# Substitutions in a nanobody against a Campylobacterales Hsp70

The target, an Hsp70 family protein from Campylobacterales (possibly a single domain): GLSDSEIEKMVKDAELHKEEDARKKEVIEARNQADSLAHQTQKSLDEHKTNLNENDANEIQNAINALKECVKNDNATKVELEDKTKLLAQAAQKLGEAMANKNNAEQPKKKDDDVIDAEVE

The starting nanobody: QVQLVEYGGGSVQAGGYLRLSCVASGSISDLFSVGWYRQAPGKERELVASIFFFGLPLYADSVKGRFTISRDNAKNTVYLQMNSLKPEDTAVYYCAALDFGPGVKRYWGQGTQVTVSS

Folding the sequences together gives this model.
Amino acid sequence: GLSDSEIEKMVKDAELHKEEDARKKEVIEARNQADSLAHQTQKSLDEHKTNLNENDANEIQNAINALKECVKNDNATKVELEDKTKLLAQAAQKLGEAMANKNNAEQPKKKDDDVIDAEVE
Amino acid sequence: QVQLVEYGGGSVQAGGYLRLSCVASGSISDLFSVGWYRQAPGKERELVASIFFFGLPLYADSVKGRFTISRDNAKNTVYLQMNSLKPEDTAVYYCAALDFGPGVKRYWGQGTQVTVSS
Repeated sequence: GLSDSEIEKMVKDAELHKEEDARKKEVIEARNQADSLAHQTQKSLDEHKTNLNENDANEIQNAINALKECVKNDNATKVELEDKTKLLAQAAQKLGEAMANKNNAEQPKKKDDDVIDAEVE
Repeated sequence: QVQLVEYGGGSVQAGGYLRLSCVASGSISDLFSVGWYRQAPGKERELVASIFFFGLPLYADSVKGRFTISRDNAKNTVYLQMNSLKPEDTAVYYCAALDFGPGVKRYWGQGTQVTVSS
């Protein structure tokens, strides 16, 4: 039969495989998330860049490009992917706010300027 | 259309803490982001923290390390844990959501007052 030390080694080896698989899954998920955000943001930027000043549009494009380069790098770490994804998400927030503000301007009833009352909308 | 209601505002001494809640009338998992803005008297409204649909948080530099944003999709609620509060944090705090559905839409809550006394 198996000794206590043999059983302990088998348990440790199984735990190491589980941890390795989890880390691989985390990188794959980070890469897929980064790719999805880059694609979605590029499409929104292309459709709406005339609503942005040139500096904001360039900032967003640069963040998209940097993230796409990171995604193409087979050796990119989870942290590198997440850091670039965070930078792009920050830029995309600006894009979304700029477009939401344009919709408000086209509807002169400016809830944000007069009263903040989400219970009415 | 999404309705947002803030809870948890109040008065606290400097160094204290508060936890704000933003409850949405619909699923927050479909929103691009949900977050918190604040506005002090005579100042422009500024972003405090936001959490994106894929779980990543974003913080203003002035609150990093002190505030934590989180979400509970089952309760359609976003939380802002505010620690180590300073008088400079005194403001009306607004929950806001950004929806990238057909047309880009932004929803605001009514706001909740946070007052930090020295």

The site was helical, spanning target residues Gln33 to His48 and Thr85 to Asn103. Numbering is sequential along each chain, with no antibody scheme. All structures and binding changes here were computed, and none was measured at the bench. Each round modified the template, meaning the best design up to that point.

## CDR1 and the far end of CDR3

Round 1 made Phe32Ala in CDR1, where the ring had rested against target Ala92. The variant was a poorer predicted binder and was dropped. The model could not place it reliably, but a lone methyl group probably covered too little of the helix.

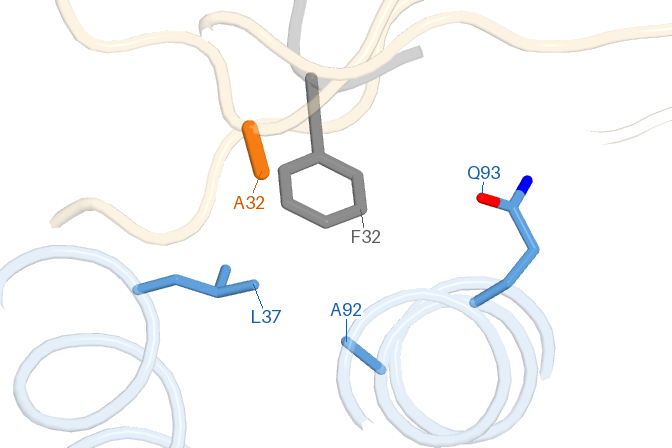
Phe32Ala near target Leu37, Ala92 and Gln93, with the old side chain gray, the new one orange and target residues blue. Here and below, any dashes link polar atoms that lie close in one sampled model; only those that persist from model to model count as bonds in the text.

Round 2 tried Gly103Thr, at a CDR3 position with no consistent target contact. Predicted binding was improved, and this became the template. The threonine only grazed target His48 and Asn103, while binder Phe32 gained contact with target Gln93, and binder Phe53 with target Leu37. Replacing a flexible glycine may have steadied the loop.

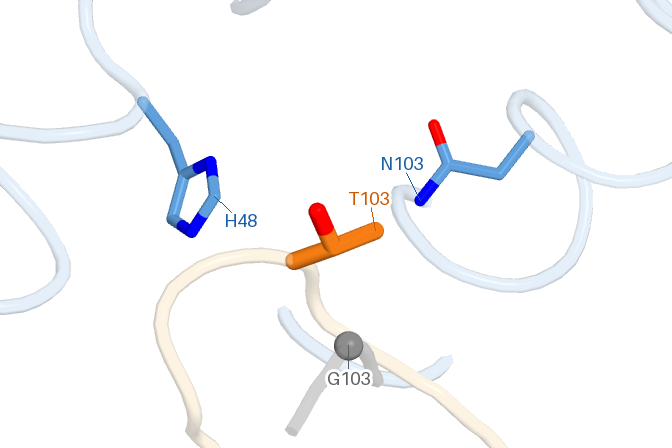
Gly103Thr beside target His48 and Asn103.

In round 3, Arg106Gly removed a CDR3 side chain lying against target Glu97. This was predicted to diminish binding sharply and was discarded. No dependable pose emerged; lost side-chain bulk or a looser backbone could have been responsible.

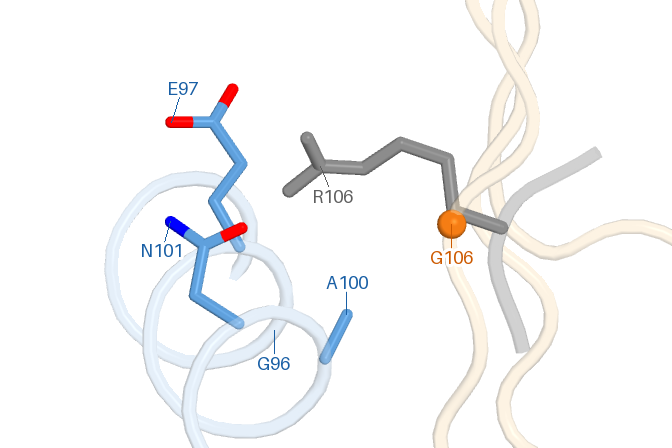
Arg106Gly with target Gly96, Glu97, Ala100 and Asn101.

## CDR2 and its neighboring loops

Round 4 combined Phe32Tyr/Phe54Asn/Pro57Thr. Phe32 had touched target Leu37, Ala92 and Gln93, and Phe54 target Gln33, Leu37 and Thr85, while Pro57 had no regular partner. The result was a much better predicted binder and became the template. Tyr32 met target Gln40 and Ala92 and hydrogen-bonded to Thr41, Asn54 hydrogen-bonded to the backbone of target Gln33, and Thr57 stayed clear. Framework Tyr37 also gained contacts with target Gln93 and Glu97. Polar groups plausibly suited this partly polar surface, though no single substitution could be credited.

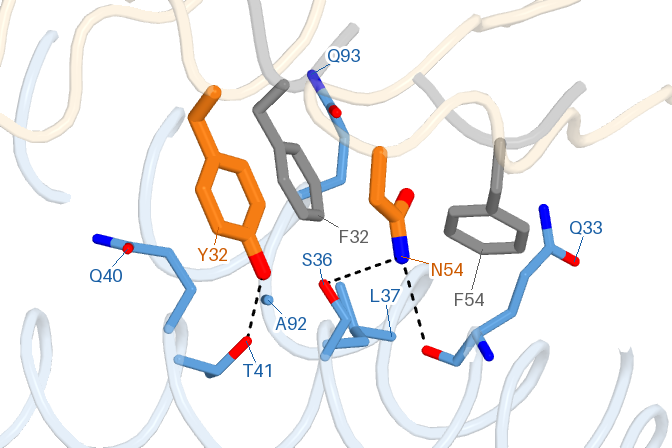
Phe32Tyr and Phe54Asn among target Gln33, Leu37, Gln40, Thr41 and Ala92.

Round 5 introduced Ser33Asp/Leu56Lys. Ser33 had hydrogen-bonded to target Gln93, and Leu56 had leaned on target Gln33 and Thr85. Predicted binding was greatly reduced, so the template stayed. The complex could not be modelled with confidence. Either new charge might have been costly to bury, and the lysine may have been repelled by target Lys86.

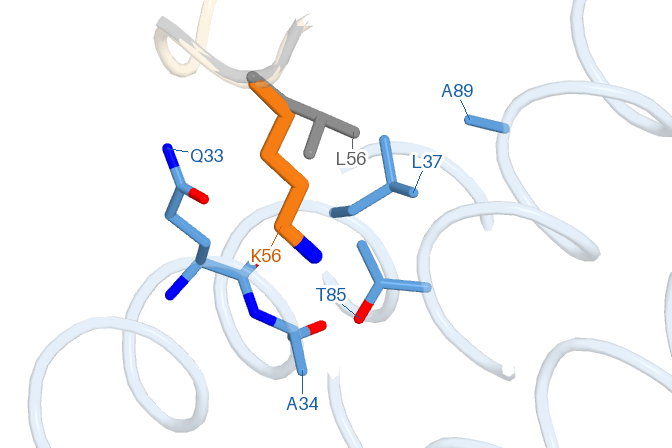
Leu56Lys, overlaid on the earlier design's pose, near target Gln33, Leu37 and Thr85.

Round 6 enlarged a CDR3 ring with Phe100Trp; the phenylalanine had contacted target Ser44, His48 and Gly96. The substitution was predicted to be neutral and was not kept. Tryptophan retained Ser44 and Gly96 and traded His48 for Leu95 and Met99, suggesting that either aromatic could cover this patch.

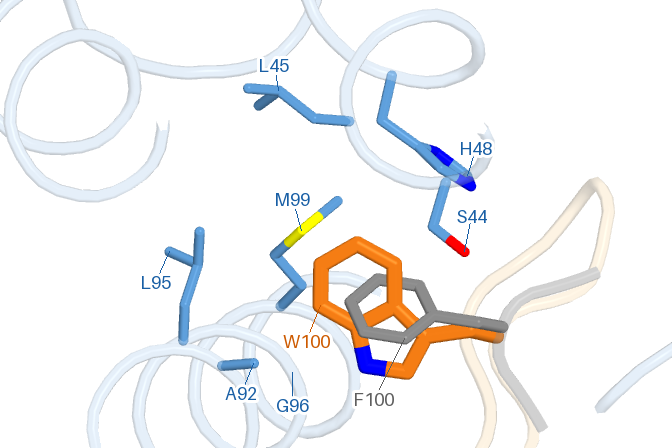
Phe100Trp with target Ser44, His48, Leu95, Gly96 and Met99.

Round 7 paired Ser33Asp/Phe53Ser, replacing the serine bonded to target Gln93 and a ring spread over target Ser36, Leu37 and Gln40. The pair was far inferior by the score and was rejected. Asp33 still bonded to Gln93 and Ser53 bonded to Gln40, but the ring's packing was gone, as was binder Tyr37's hold on target Glu97. Uncovering Leu37 was a plausible cost, although the aspartate could also have contributed.

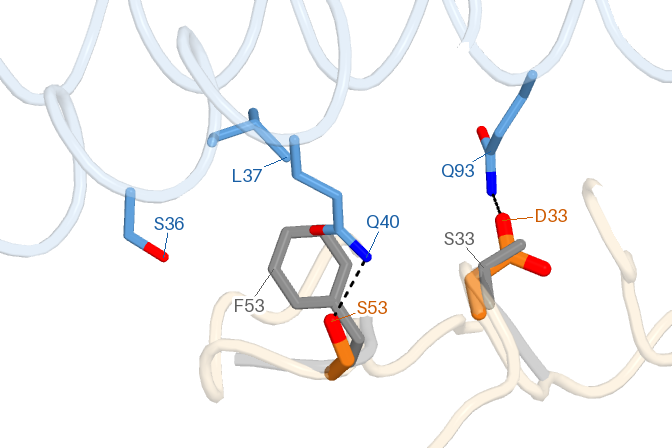
Phe53Ser and Ser33Asp with target Ser36, Leu37, Gln40 and Gln93.

Round 8 tested Phe52Leu, at a CDR2 ring sitting over target Ala89. It was predicted to be strongly deleterious and went no further. Leucine scarcely reached target Leu37 and Ala89, and binder Tyr37 and Phe100 each lost a contact. Alanine leaves a shallow hollow on a helix, and filling it apparently took a broad aromatic side chain.

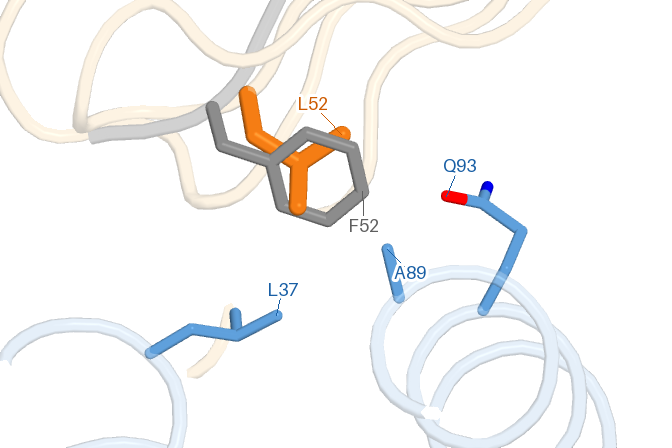
Phe52Leu facing target Leu37, Ala89 and Gln93.

Round 9 made Tyr32Asn/Leu98Ile. Tyr32 had engaged target Gln40, Thr41 and Ala92, and Leu98 in CDR3 had touched target Gln93 and Gly96. Predicted binding was reduced, leaving the template in place. Asn32 only brushed Gln40 and Ser44, and Ile98 kept just Gly96, although other binder residues picked up Gln93. A need for bulk at position 32 would fit round 1, but the isoleucine's share was unresolved.

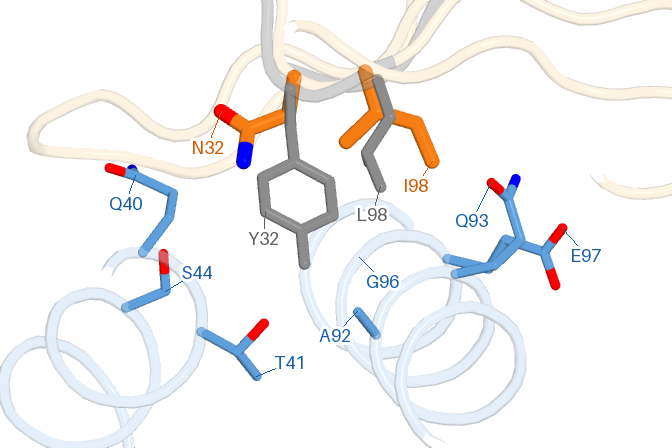
Leu98Ile and Tyr32Asn with target Gln40, Thr41, Ala92, Gln93 and Gly96.

## CDR3 along target His48 and Glu97

Round 10 brought Pro102Arg/Arg106Leu. Pro102 had skimmed target His48, while Arg106 had lain against target Glu97 and formed a salt bridge with it. The pair was predicted to boost binding and was adopted as the template. Arg102 lightly touched target Glu47 and His48, Leu106 lightly touched Glu97 and Ala100, and binder Ser50 gained a hydrogen bond to target Gln93. These contacts did not clearly explain the gain, but the salt bridge appeared dispensable, as solvent-exposed ones often are.

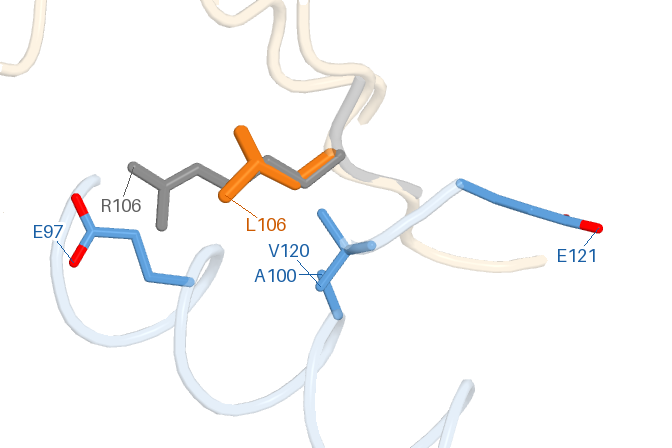
Arg106Leu near target Glu97 and Ala100.

Round 11 tried Val104Gly. The valine had contacted target His48, Gly96, Met99 and Ala100, with a backbone hydrogen bond to target Asn103. Predicted binding was essentially unchanged, and the template was retained. The nanobody settled differently, with Gly104 bonding to His48 through its backbone and Tyr32 gaining contact with target Leu37 and Thr41. The rearrangement may have offset the lost packing.

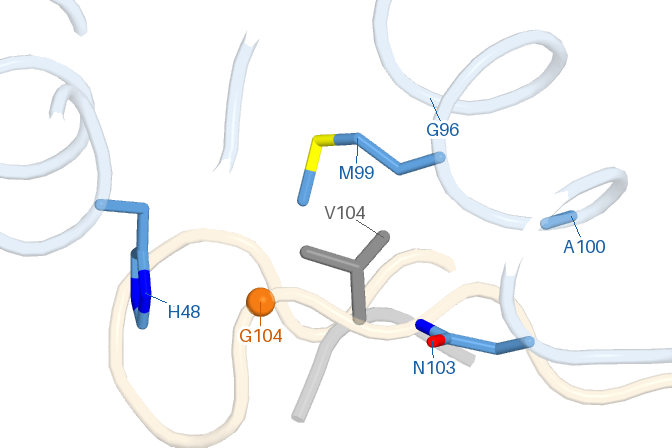
Val104Gly with target His48, Gly96, Met99, Ala100 and Asn103.

Round 12 restored two starting residues with Asn54Phe/Leu106Arg. Asn54 had bonded to the backbone of target Gln33, and Leu106 had been marginally in touch with target Glu97 and Ala100. This was a much poorer predicted binder and was set aside. Phe54 regained target Gln33, Leu37 and Thr85, and the salt bridge returned, but the nanobody moved, separating Tyr32 from target Gln40 and Ser50 from target Gln93. Since Arg106 had been present in the successful round 4 design, Phe54 was the likelier cause, though it was not isolated.

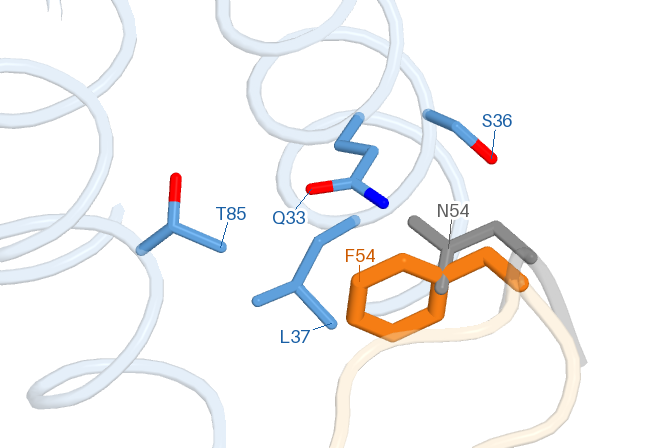
Asn54Phe with target Gln33, Ser36, Leu37 and Thr85.

Round 13 made Arg102Asn, at a residue on the fringe of target Glu47 and His48. Predicted binding was about the same, so the arginine stayed. Asparagine made only faint contact with His48, suggesting that positive charge mattered little here.

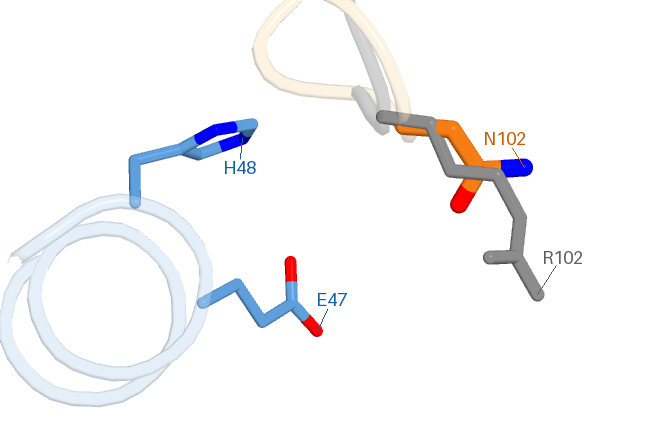
Arg102Asn beside target Glu47 and His48.

## The helix face from Ala89 to Ala100

In round 14, Ser50His replaced a CDR2 hydrogen-bond partner of target Gln93. The variant was inferior by the score and was not carried forward. Histidine only grazed target Ala89, the nanobody repositioned, and binder Ser33 also lost its bond to Gln93. The ring was probably too bulky for this polar cluster.

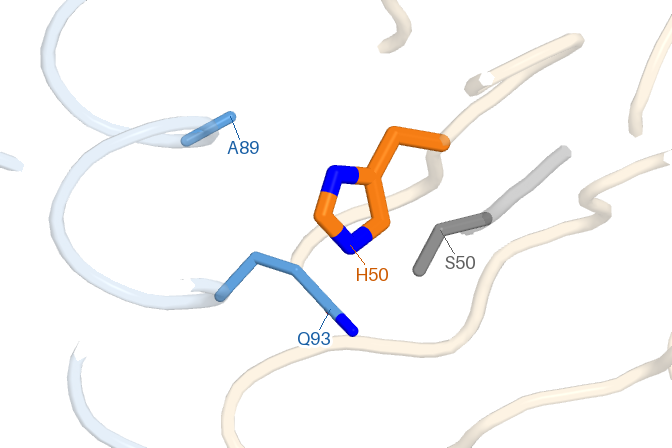
Ser50His near target Ala89 and Gln93.

Round 15 combined Phe100Asn/Leu106Lys. Phe100 had covered target Ser44, Gly96 and Met99, while Leu106 had sat at the edge of target Glu97 and Ala100. The combination was predicted to diminish binding greatly and was dropped. In an altered pose, Lys106 lay against Glu97 and Ala100, but Asn100 made only glancing contacts with target Gln40, Ser44, Glu47 and His48. Losing the ring over the exposed backbone of Gly96 was a likely cost, though the lysine could not be excluded.

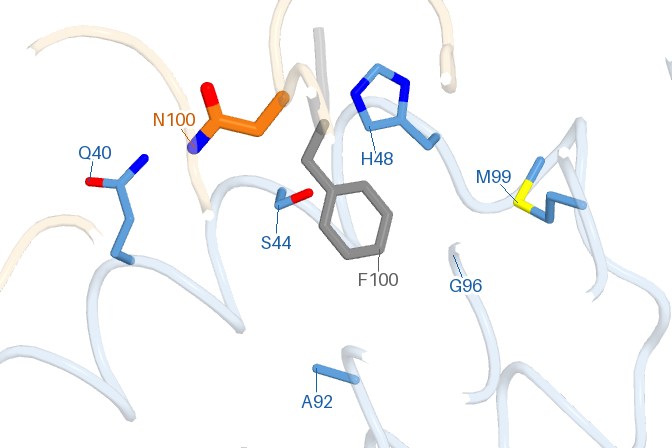
Phe100Asn with target Gln40, Ser44, His48, Gly96 and Met99.

Round 16 tested Phe52Trp/Tyr107Phe. Phe52 had covered target Ala89, and Tyr107 in CDR3 had no lasting target contact. The pair was predicted to be neutral, and the template stood. Trp52 reached target Leu37, Ala89 and Gln93, while Phe107 stayed away. Binder Tyr37, Ser50 and Leu58 each lost a contact, perhaps cancelling the benefit of the larger ring.

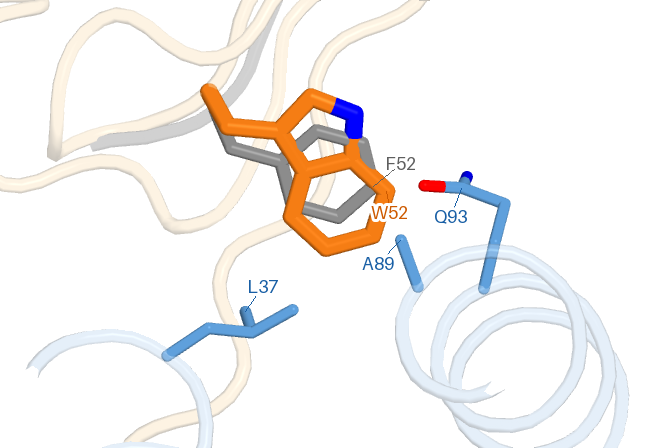
Phe52Trp facing target Leu37, Ala89 and Gln93.

## What the target favored

The best design came from round 10 and carried Phe32Tyr/Phe54Asn/Pro57Thr/Pro102Arg/Gly103Thr/Arg106Leu. It was a far better predicted binder than the start, with a confidently modelled interface.

Its sequence: QVQLVEYGGGSVQAGGYLRLSCVASGSISDLYSVGWYRQAPGKERELVASIFFNGLTLYADSVKGRFTISRDNAKNTVYLQMNSLKPEDTAVYYCAALDFGRTVKLYWGQGTQVTVSS

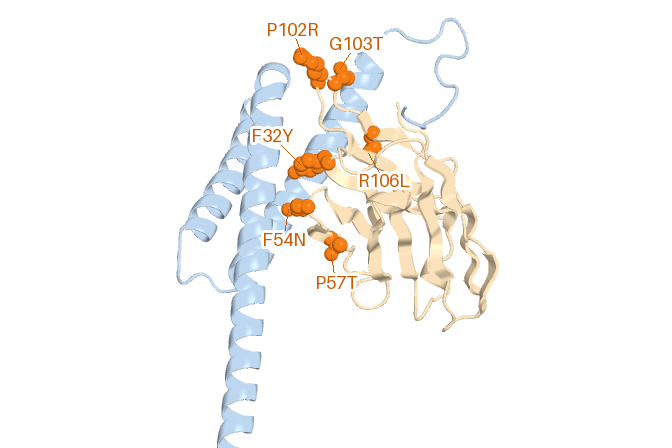
The final complex, with the target pale blue, the binder pale orange and side chains differing from the start as orange spheres.

The predictions favored aromatic rings over the target's small helical residues: binder Tyr32 at Ala92, Phe or Trp52 at Ala89, and Phe or Trp100 at Gly96. Binder Phe53 covered target Leu37, and Leu56 and Leu58 covered the stretch from target Thr85 to Gln90. Around this packing they favored neutral hydrogen-bonding groups, with binder Ser33, Tyr37 and Ser50 meeting target Gln93, Tyr32 reaching target Thr41, and Asn54 meeting the backbone of target Gln33.

In CDR3, threonine was preferred to glycine at binder position 103, while positions 102 and 104 tolerated the single substitutions tried. Position 106 needed no salt bridge but fared badly as glycine. The predictions argued against shrinking the rings at 32 and 52 or putting histidine at 50. On evidence from paired substitutions only, they also disfavored small polar residues at 53 and 100, charges at 33 and 56, and a return to phenylalanine at 54.